The target is a MoaD/ThiS family protein from a Desulfurococcaceae archaeon.

Target sequence: MVRVIYAGALRELAGVAEDVLRLPGGEVGLGELLRRLVVLRPGLALAERVSPMIWVFVNGRQVLPTDSVRVRDGDTVLLMPPLYEGG

Starting binder sequence: PTKEEVVVRTAFVLARQLAGMRREARRLPPGSPARRRLERLIRATRRNARAFLEEFGMPRLAERLFGQ

Co-folded model of the target and the binder:
Amino acid sequence: MVRVIYAGALRELAGVAEDVLRLPGGEVGLGELLRRLVVLRPGLALAERVSPMIWVFVNGRQVLPTDSVRVRDGDTVLLMPPLYEGG
Amino acid sequence: PTKEEVVVRTAFVLARQLAGMRREARRLPPGSPARRRLERLIRATRRNARAFLEEFGMPRLAERLFGQ
């Protein structure tokens, strides 16, 4: 199981504060995980249109959404809106 | 790691990023477009990091790390 935490405006876009996902193979690529989250929470697709880069933290370590990082059972992924001035 | 541990770790990453951005801003010419852009990013990062910790029930840590 992987826990996904949505911070700030991402909570409203996702419609939930967090998700818990099964990983059938015990792990998944970060890019595939993010794609699955958009399928599960379609409102997250709007985040990419308004703010094309979210901040991703796996167990408190920042990674780029495009990194070839593996997410494994027991990991916590935190998604945070961009921290640049624009609002 | 617990949810709380991840939140705290994230906050310290953001604090480290802010410190780095402030150091870089001091190296740029006063009033330059690059410095103004970085100073805006610093303010936005501080506000977002503070709000993040408050959202997750850590207002004392928010004040300690991002109260400026």
């Amino acid at each position: 199981m992987v826990r996904v935490i949505y911070a700030g405006a991402l909570r409203e876009l996702a419609g939930v504060a967090e998700d818990v996902l099964r990983l059938p193979g015990g792990e998944v690529g970060l890019g595939e995980l993010l794609r699955r989250l958009v399928v599960l929470r379609p409102g997250l697709a709007l985040a990419e249109r308004v703010s094309p880069m979210i901040w991703v933290f796996v167990n408190g370590r920042q990674v780029l959404p495009t990194d070839s990082v593996r997410v494994r059972d027991g990991d916590t992924v935190l998604l945070m809106p961009p921290l640049y001035e624009g609002g | 790691p617990t949810k709380e541990e991840v939140v705290v770790r994230t906050a310290f990453v953001l604090a480290r990023q802010l410190a780095g951005m402030r150091r870089e801003a001091r190296r740029l010419p006063p009033g330059s477009p690059a410095r103004r852009r970085l100073e805006r990013l610093i303010r936005a990062t501080r506000r977002n990091a503070r709000a993040f910790l408050e959202e997750f029930g850590m207002p004392r840590l928010a004040e300690r790390l991002f109260g400026q």

Nothing was measured in the lab: the structures were computed, and each effect was judged by how a prediction model rated the interface.

## Round 1: N48G

N48G, in the binder's second helix, scored far above the starting design and became the baseline. The asparagine had rested against target L83, whereas glycine only grazed it. A gain from removing a side chain suggests that the asparagine was in the way, and that this part of the helix needs room beside the target loop carrying L83.

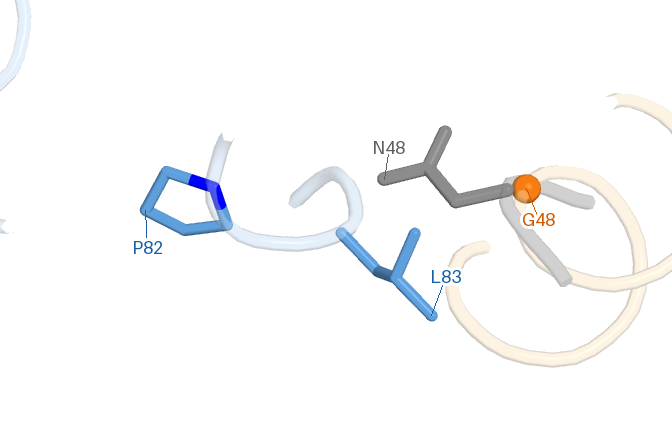
N48G beside target P82 and L83, with the old side chain in gray, the new residue in orange and the target's residues in blue. The close-ups each come from a single predicted structure, whose polar contacts are dashed; the discussion ignores those that don't recur across predictions.

## Round 2: T45Q

T45Q, one turn earlier in the same helix, came out ahead in the prediction and was carried forward. Threonine had only brushed target L83 and Y84. Glutamine kept those faint contacts and just reached target W55. Its longer, unbranched side chain generally suits a helix better, which may have helped, but such light contacts do not explain the gain by themselves.

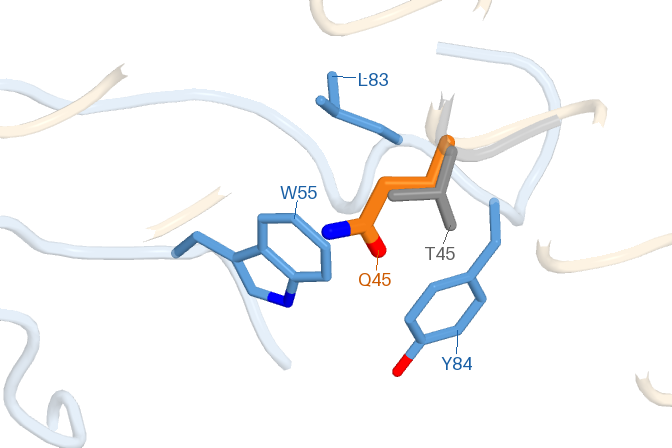
T45Q with target W55, L83 and Y84.

## Round 3: L14I

L14I, in the first helix, was predicted to weaken binding greatly and was dropped. Leucine had nestled against target W55, M80 and L83; isoleucine traded L83 for F57, and the binder shifted. Binder K3 came close to the like charge of target R3, binder F52 left target M80, and binder E55 lost its hydrogen bond to the backbone of target G8. Since both side chains are hydrophobic and equal in size, the likely problem was shape: isoleucine branches nearer the backbone.

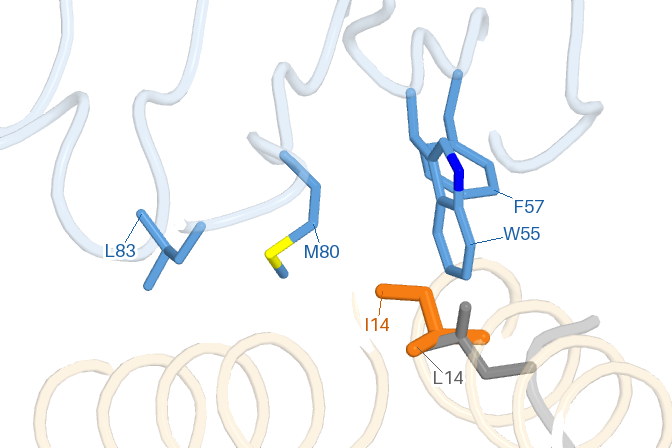
L14I among target W55, F57, M80 and L83.

## Round 4: L41R/A44D

The predicted effect of L41R/A44D, both in the second helix, was positive, and the pair joined N48G and T45Q in the baseline. Both positions lay against target Y84 before and after, while binder Q45 now settled onto target W55. Arginine and aspartate a turn apart could stabilize the helix through their opposite charges, though that is only an inference. Neither edit was tested alone, so the gain belongs to the pair.

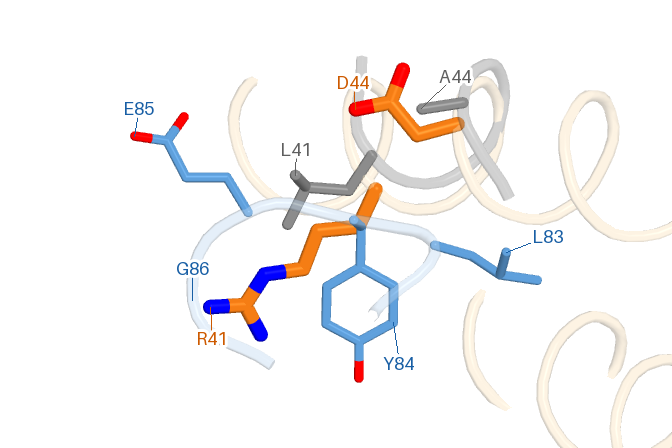
L41R/A44D alongside target L83, Y84, E85 and G86.

## Round 5: G48M

With G48M, predicted binding was much weaker, so glycine stayed. Methionine reached target M80, but binder L14 lost target L83, and binder M21 and R41 both came away from target Y84. As in the first round, a side chain here appeared to crowd the target loop, and the new hydrophobic contact did not make up for it.

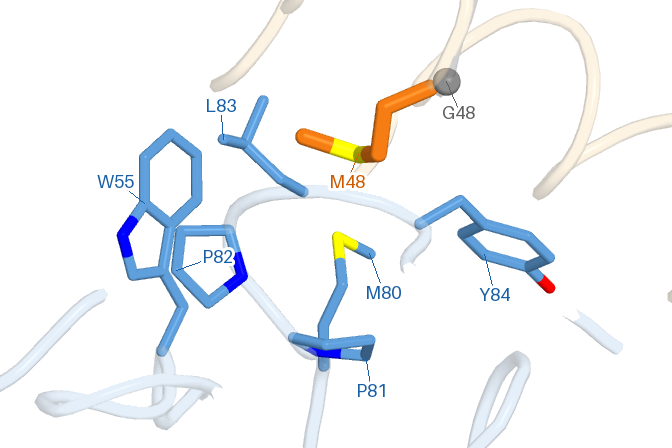
G48M with target W55 and the stretch from M80 to Y84.

## Round 6: Q17S

Q17S, in the first helix, scored about level with the baseline and was not kept. Glutamine had formed a hydrogen bond with target Q62, while the shorter serine made no lasting contact with the target. Binder Q45 also slipped off target W55. Neither interaction seemed essential in this setting.

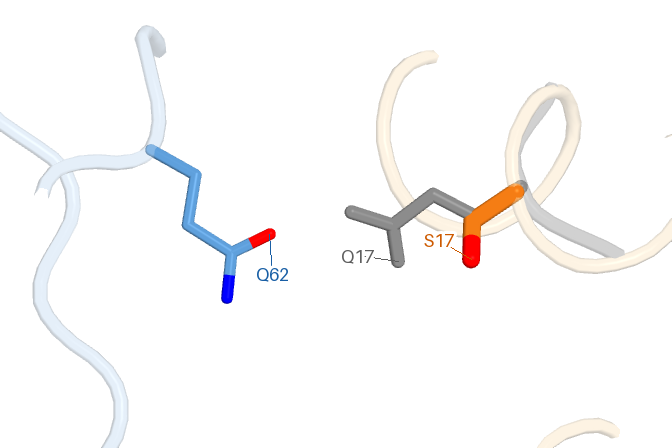
Q17S near target Q62.

## Round 7: E55W

E55W, in the second helix, left predicted binding essentially unchanged, and the baseline kept glutamate. That residue had made a salt bridge with target R11 and a hydrogen bond to the backbone of target G8. Tryptophan gave up both but still lay against R11. Elsewhere, binder Q45 gained contact with target L83, and binder F56 lost target A7. Either the polar bonds contributed little, or the new packing offset their loss.

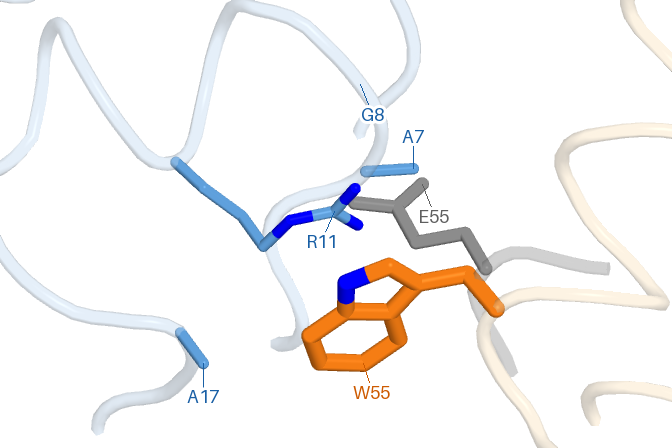
Binder edit E55W with target A7, G8, R11 and A17.

## Round 8: Q45M

The predicted effect of Q45M was neutral, and glutamine was retained. Methionine leaned on target W55 and Y84 just as glutamine had. Together with the earlier gain over threonine, this suggests that a long, flexible side chain matters more at this position than a polar tip.

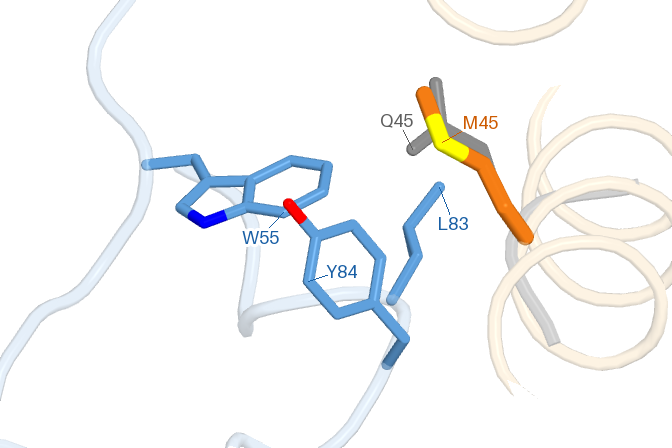
Q45M beside target W55, L83 and Y84.

## Round 9: L14S

L14S came out far behind in the prediction and was discarded. Serine held none of leucine's contacts with target W55, M80 and L83, and binder M21 lost target Y84, although binder T10 picked up target L78. A small polar side chain probably left the hydrophobic patch beneath position 14 unfilled.

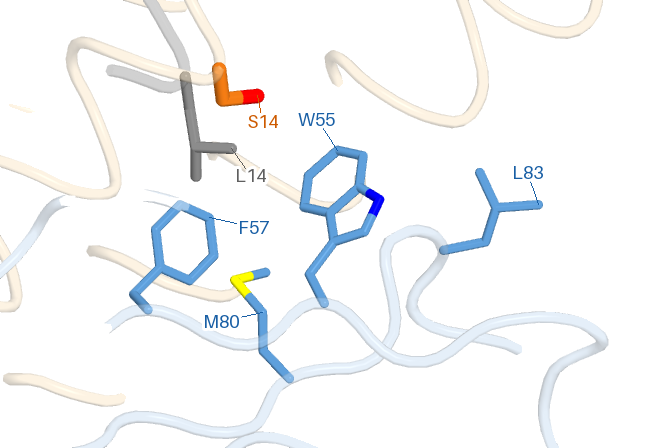
L14S among target W55, F57, M80 and L83.

## Round 10: T10V

T10V, in the first helix, made no clear difference to predicted binding and was not adopted. Valine sat against target F57 as threonine had. The two have nearly the same shape, with a methyl in place of a hydroxyl, so the hydroxyl was apparently unnecessary beside this aromatic ring.

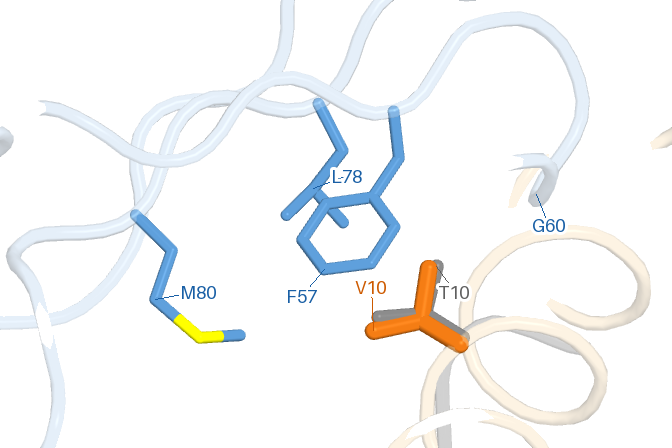
T10V with target F57, G60, L78 and M80.

## Round 11: R9P

R9P, also in the first helix, scored far below the baseline, which kept arginine. Proline still touched target G60, but the hydrogen bond to the backbone of target N59 disappeared, as did binder P1's contact with N59. Proline also tends to disrupt helices, so the loss could reflect the missing bond, a strained helix or both.

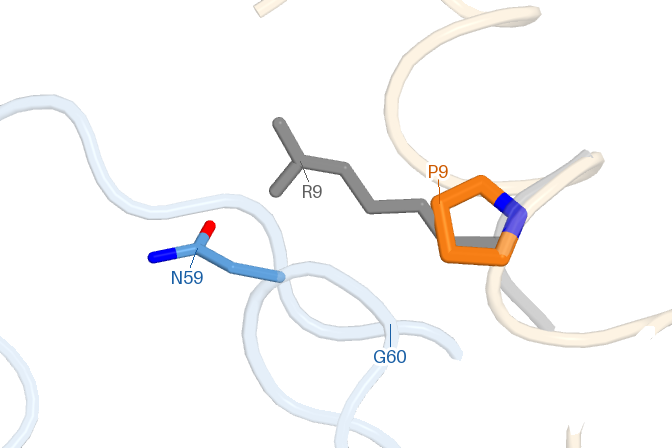
R9P next to target N59 and G60.

## Round 12: R9Y/V13Y

R9Y/V13Y, on adjacent turns of the first helix, had a negative predicted effect and was set aside. Binder Y9 only skimmed target N59 and G60, without arginine's hydrogen bond. Binder Y13 kept valine's contact with target F57 and extended to target Q62, while binder Q45 lost target W55. The missing hydrogen bond was again a plausible cost, but it could not be separated from the added bulk at position 13.

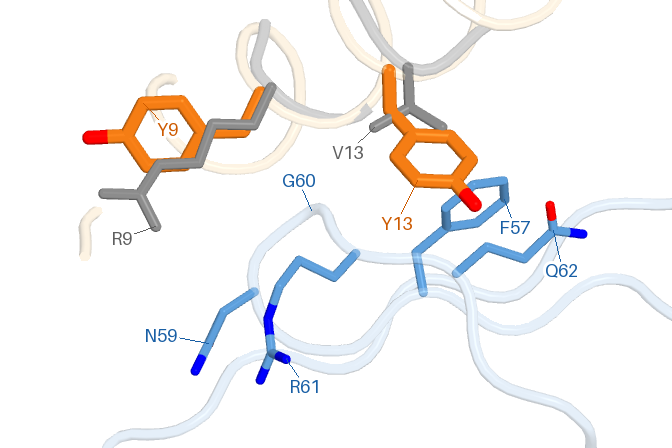
R9Y/V13Y with target F57, N59, G60, R61 and Q62.

## Round 13: V13L/Q17N

Predicted binding was far weaker with V13L/Q17N, and neither edit was kept. In the baseline, binder V13 touched target F57 and binder Q17 hydrogen-bonded to target Q62. The variant could not be placed reliably on the target, so its contacts offered no explanation. The earlier tolerance of serine at position 17 casts some suspicion on V13L, but asparagine need not behave like serine.

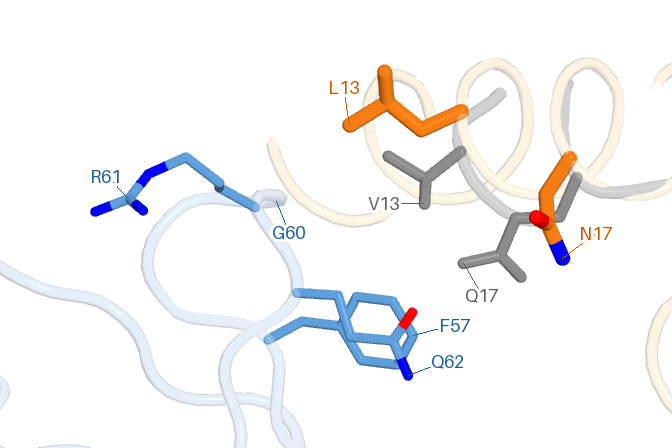
V13L/Q17N laid onto the baseline's pose, with target F57, G60, R61 and Q62.

## Round 14: L14V/G48A

L14V/G48A, with an edit in each helix, fell far behind in the prediction and was dropped. Valine touched target W55 and F57 but lacked leucine's contacts with M80 and L83, while alanine lightly met target P81, P82 and L83. The binder shifted, taking its R9 away from target N59 and G60 and bringing its K3 near target R3. The resemblance to L14I suggests another poor fit for branching near the backbone, although crowding at position 48 may also have contributed.

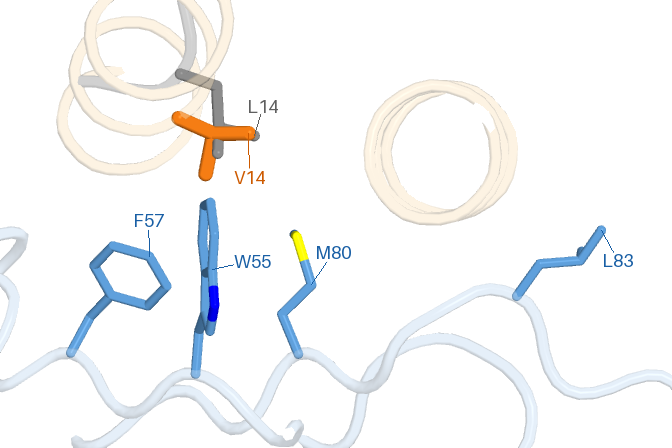
L14V with target W55, F57, M80 and L83.

## Round 15: F56L

F56L, in the second helix, scored about the same as the baseline and was not carried forward. Phenylalanine had covered target I5 and A7, whereas leucine scarcely reached I5. The aromatic ring therefore seemed to add little at this end of the interface.

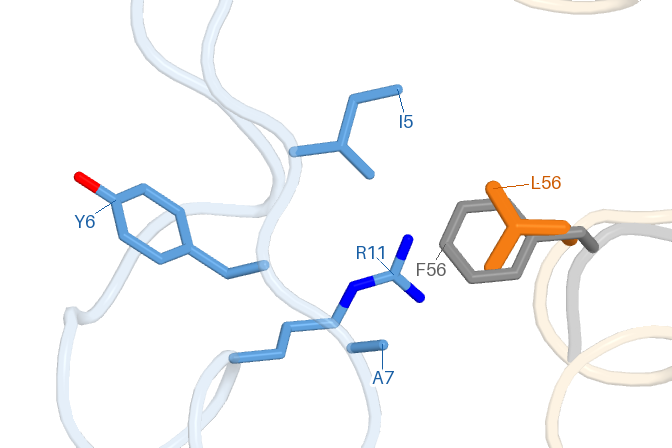
F56L near target I5, Y6, A7 and R11.

## Round 16: V6I/R9I

V6I/R9I, in the first helix, was predicted to weaken binding sharply, and the baseline stood. Binder I6 preserved valine's contacts with target N59 and T76. Binder I9 stayed against target G60 but could not supply the side-chain hydrogen bond to the N59 backbone. Binder P1 also lost target N59, and binder V13 lost target F57. The result matched the other replacements of R9, though a cost from V6I could not be excluded.

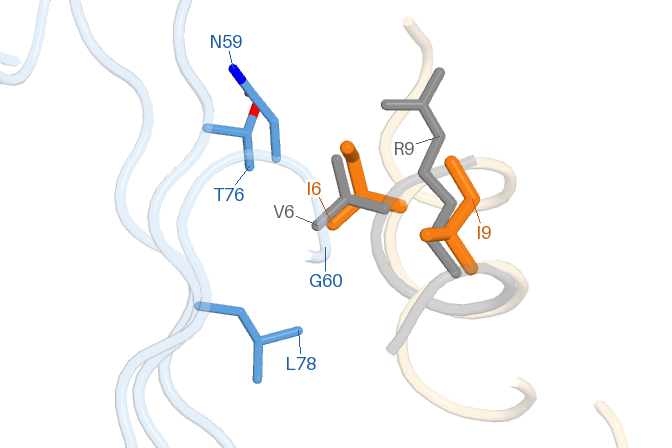
V6I/R9I with target N59, G60, T76 and L78.

## Round 17: R41Q

R41Q, in the second helix, came out even in the prediction, so arginine remained. Glutamine kept the contact with target Y84 and added a hydrogen bond to the backbone of target E85, with no evident benefit. A positive charge here appeared unnecessary, which argues against charge pairing with binder D44 as the main reason for the gain in round 4.

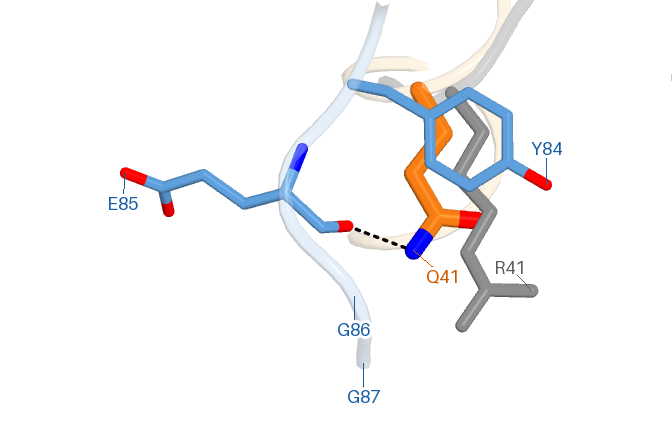
R41Q alongside target Y84, E85, G86 and G87.

## The final design

The best design was the baseline set in round 4, carrying L41R/A44D/T45Q/N48G. It scored far above the start, and its interface was predicted with confidence.

Final binder sequence: PTKEEVVVRTAFVLARQLAGMRREARRLPPGSPARRRLERRIRDQRRGARAFLEEFGMPRLAERLFGQ

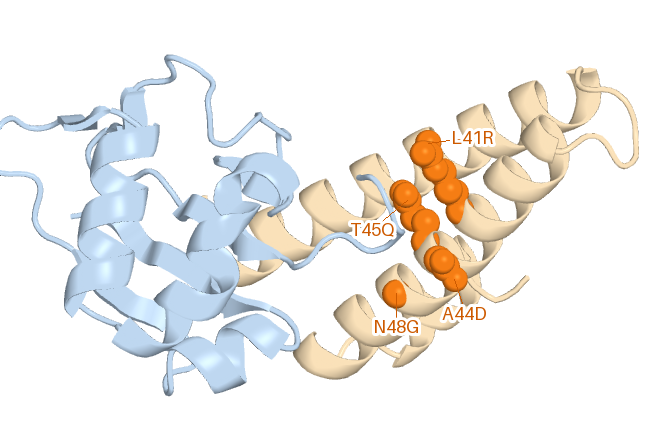
The final complex, with the target in pale blue, the binder in pale orange and side chains that differ from the start as orange spheres.

## What the predictions favor

The clearest preferences lay opposite target W55, M80 and L83. The predictions favored leucine at binder position 14, where it touched all of this hydrophobic patch, and glycine at 48, which probably left room for the target loop. Long, unbranched glutamine or methionine suited position 45, beside target W55 and Y84. Binder R41 and D44 were favored as a pair against Y84, with glutamine an equal option at 41.

Along the first helix, the predictions favored arginine at position 9, hydrogen-bonded to the backbone of target N59. Every variant without it fell behind, although each also introduced proline or a second edit. Against target F57, threonine or valine served at binder position 10, and valine remained the safest choice at 13. Positions 17, 55 and 56 each tolerated a substitution that removed contacts.

The changes to avoid, on these predictions, were shortening binder L14 or moving its branch toward the backbone, adding bulk at 48, replacing R9 and, less certainly, enlarging V13.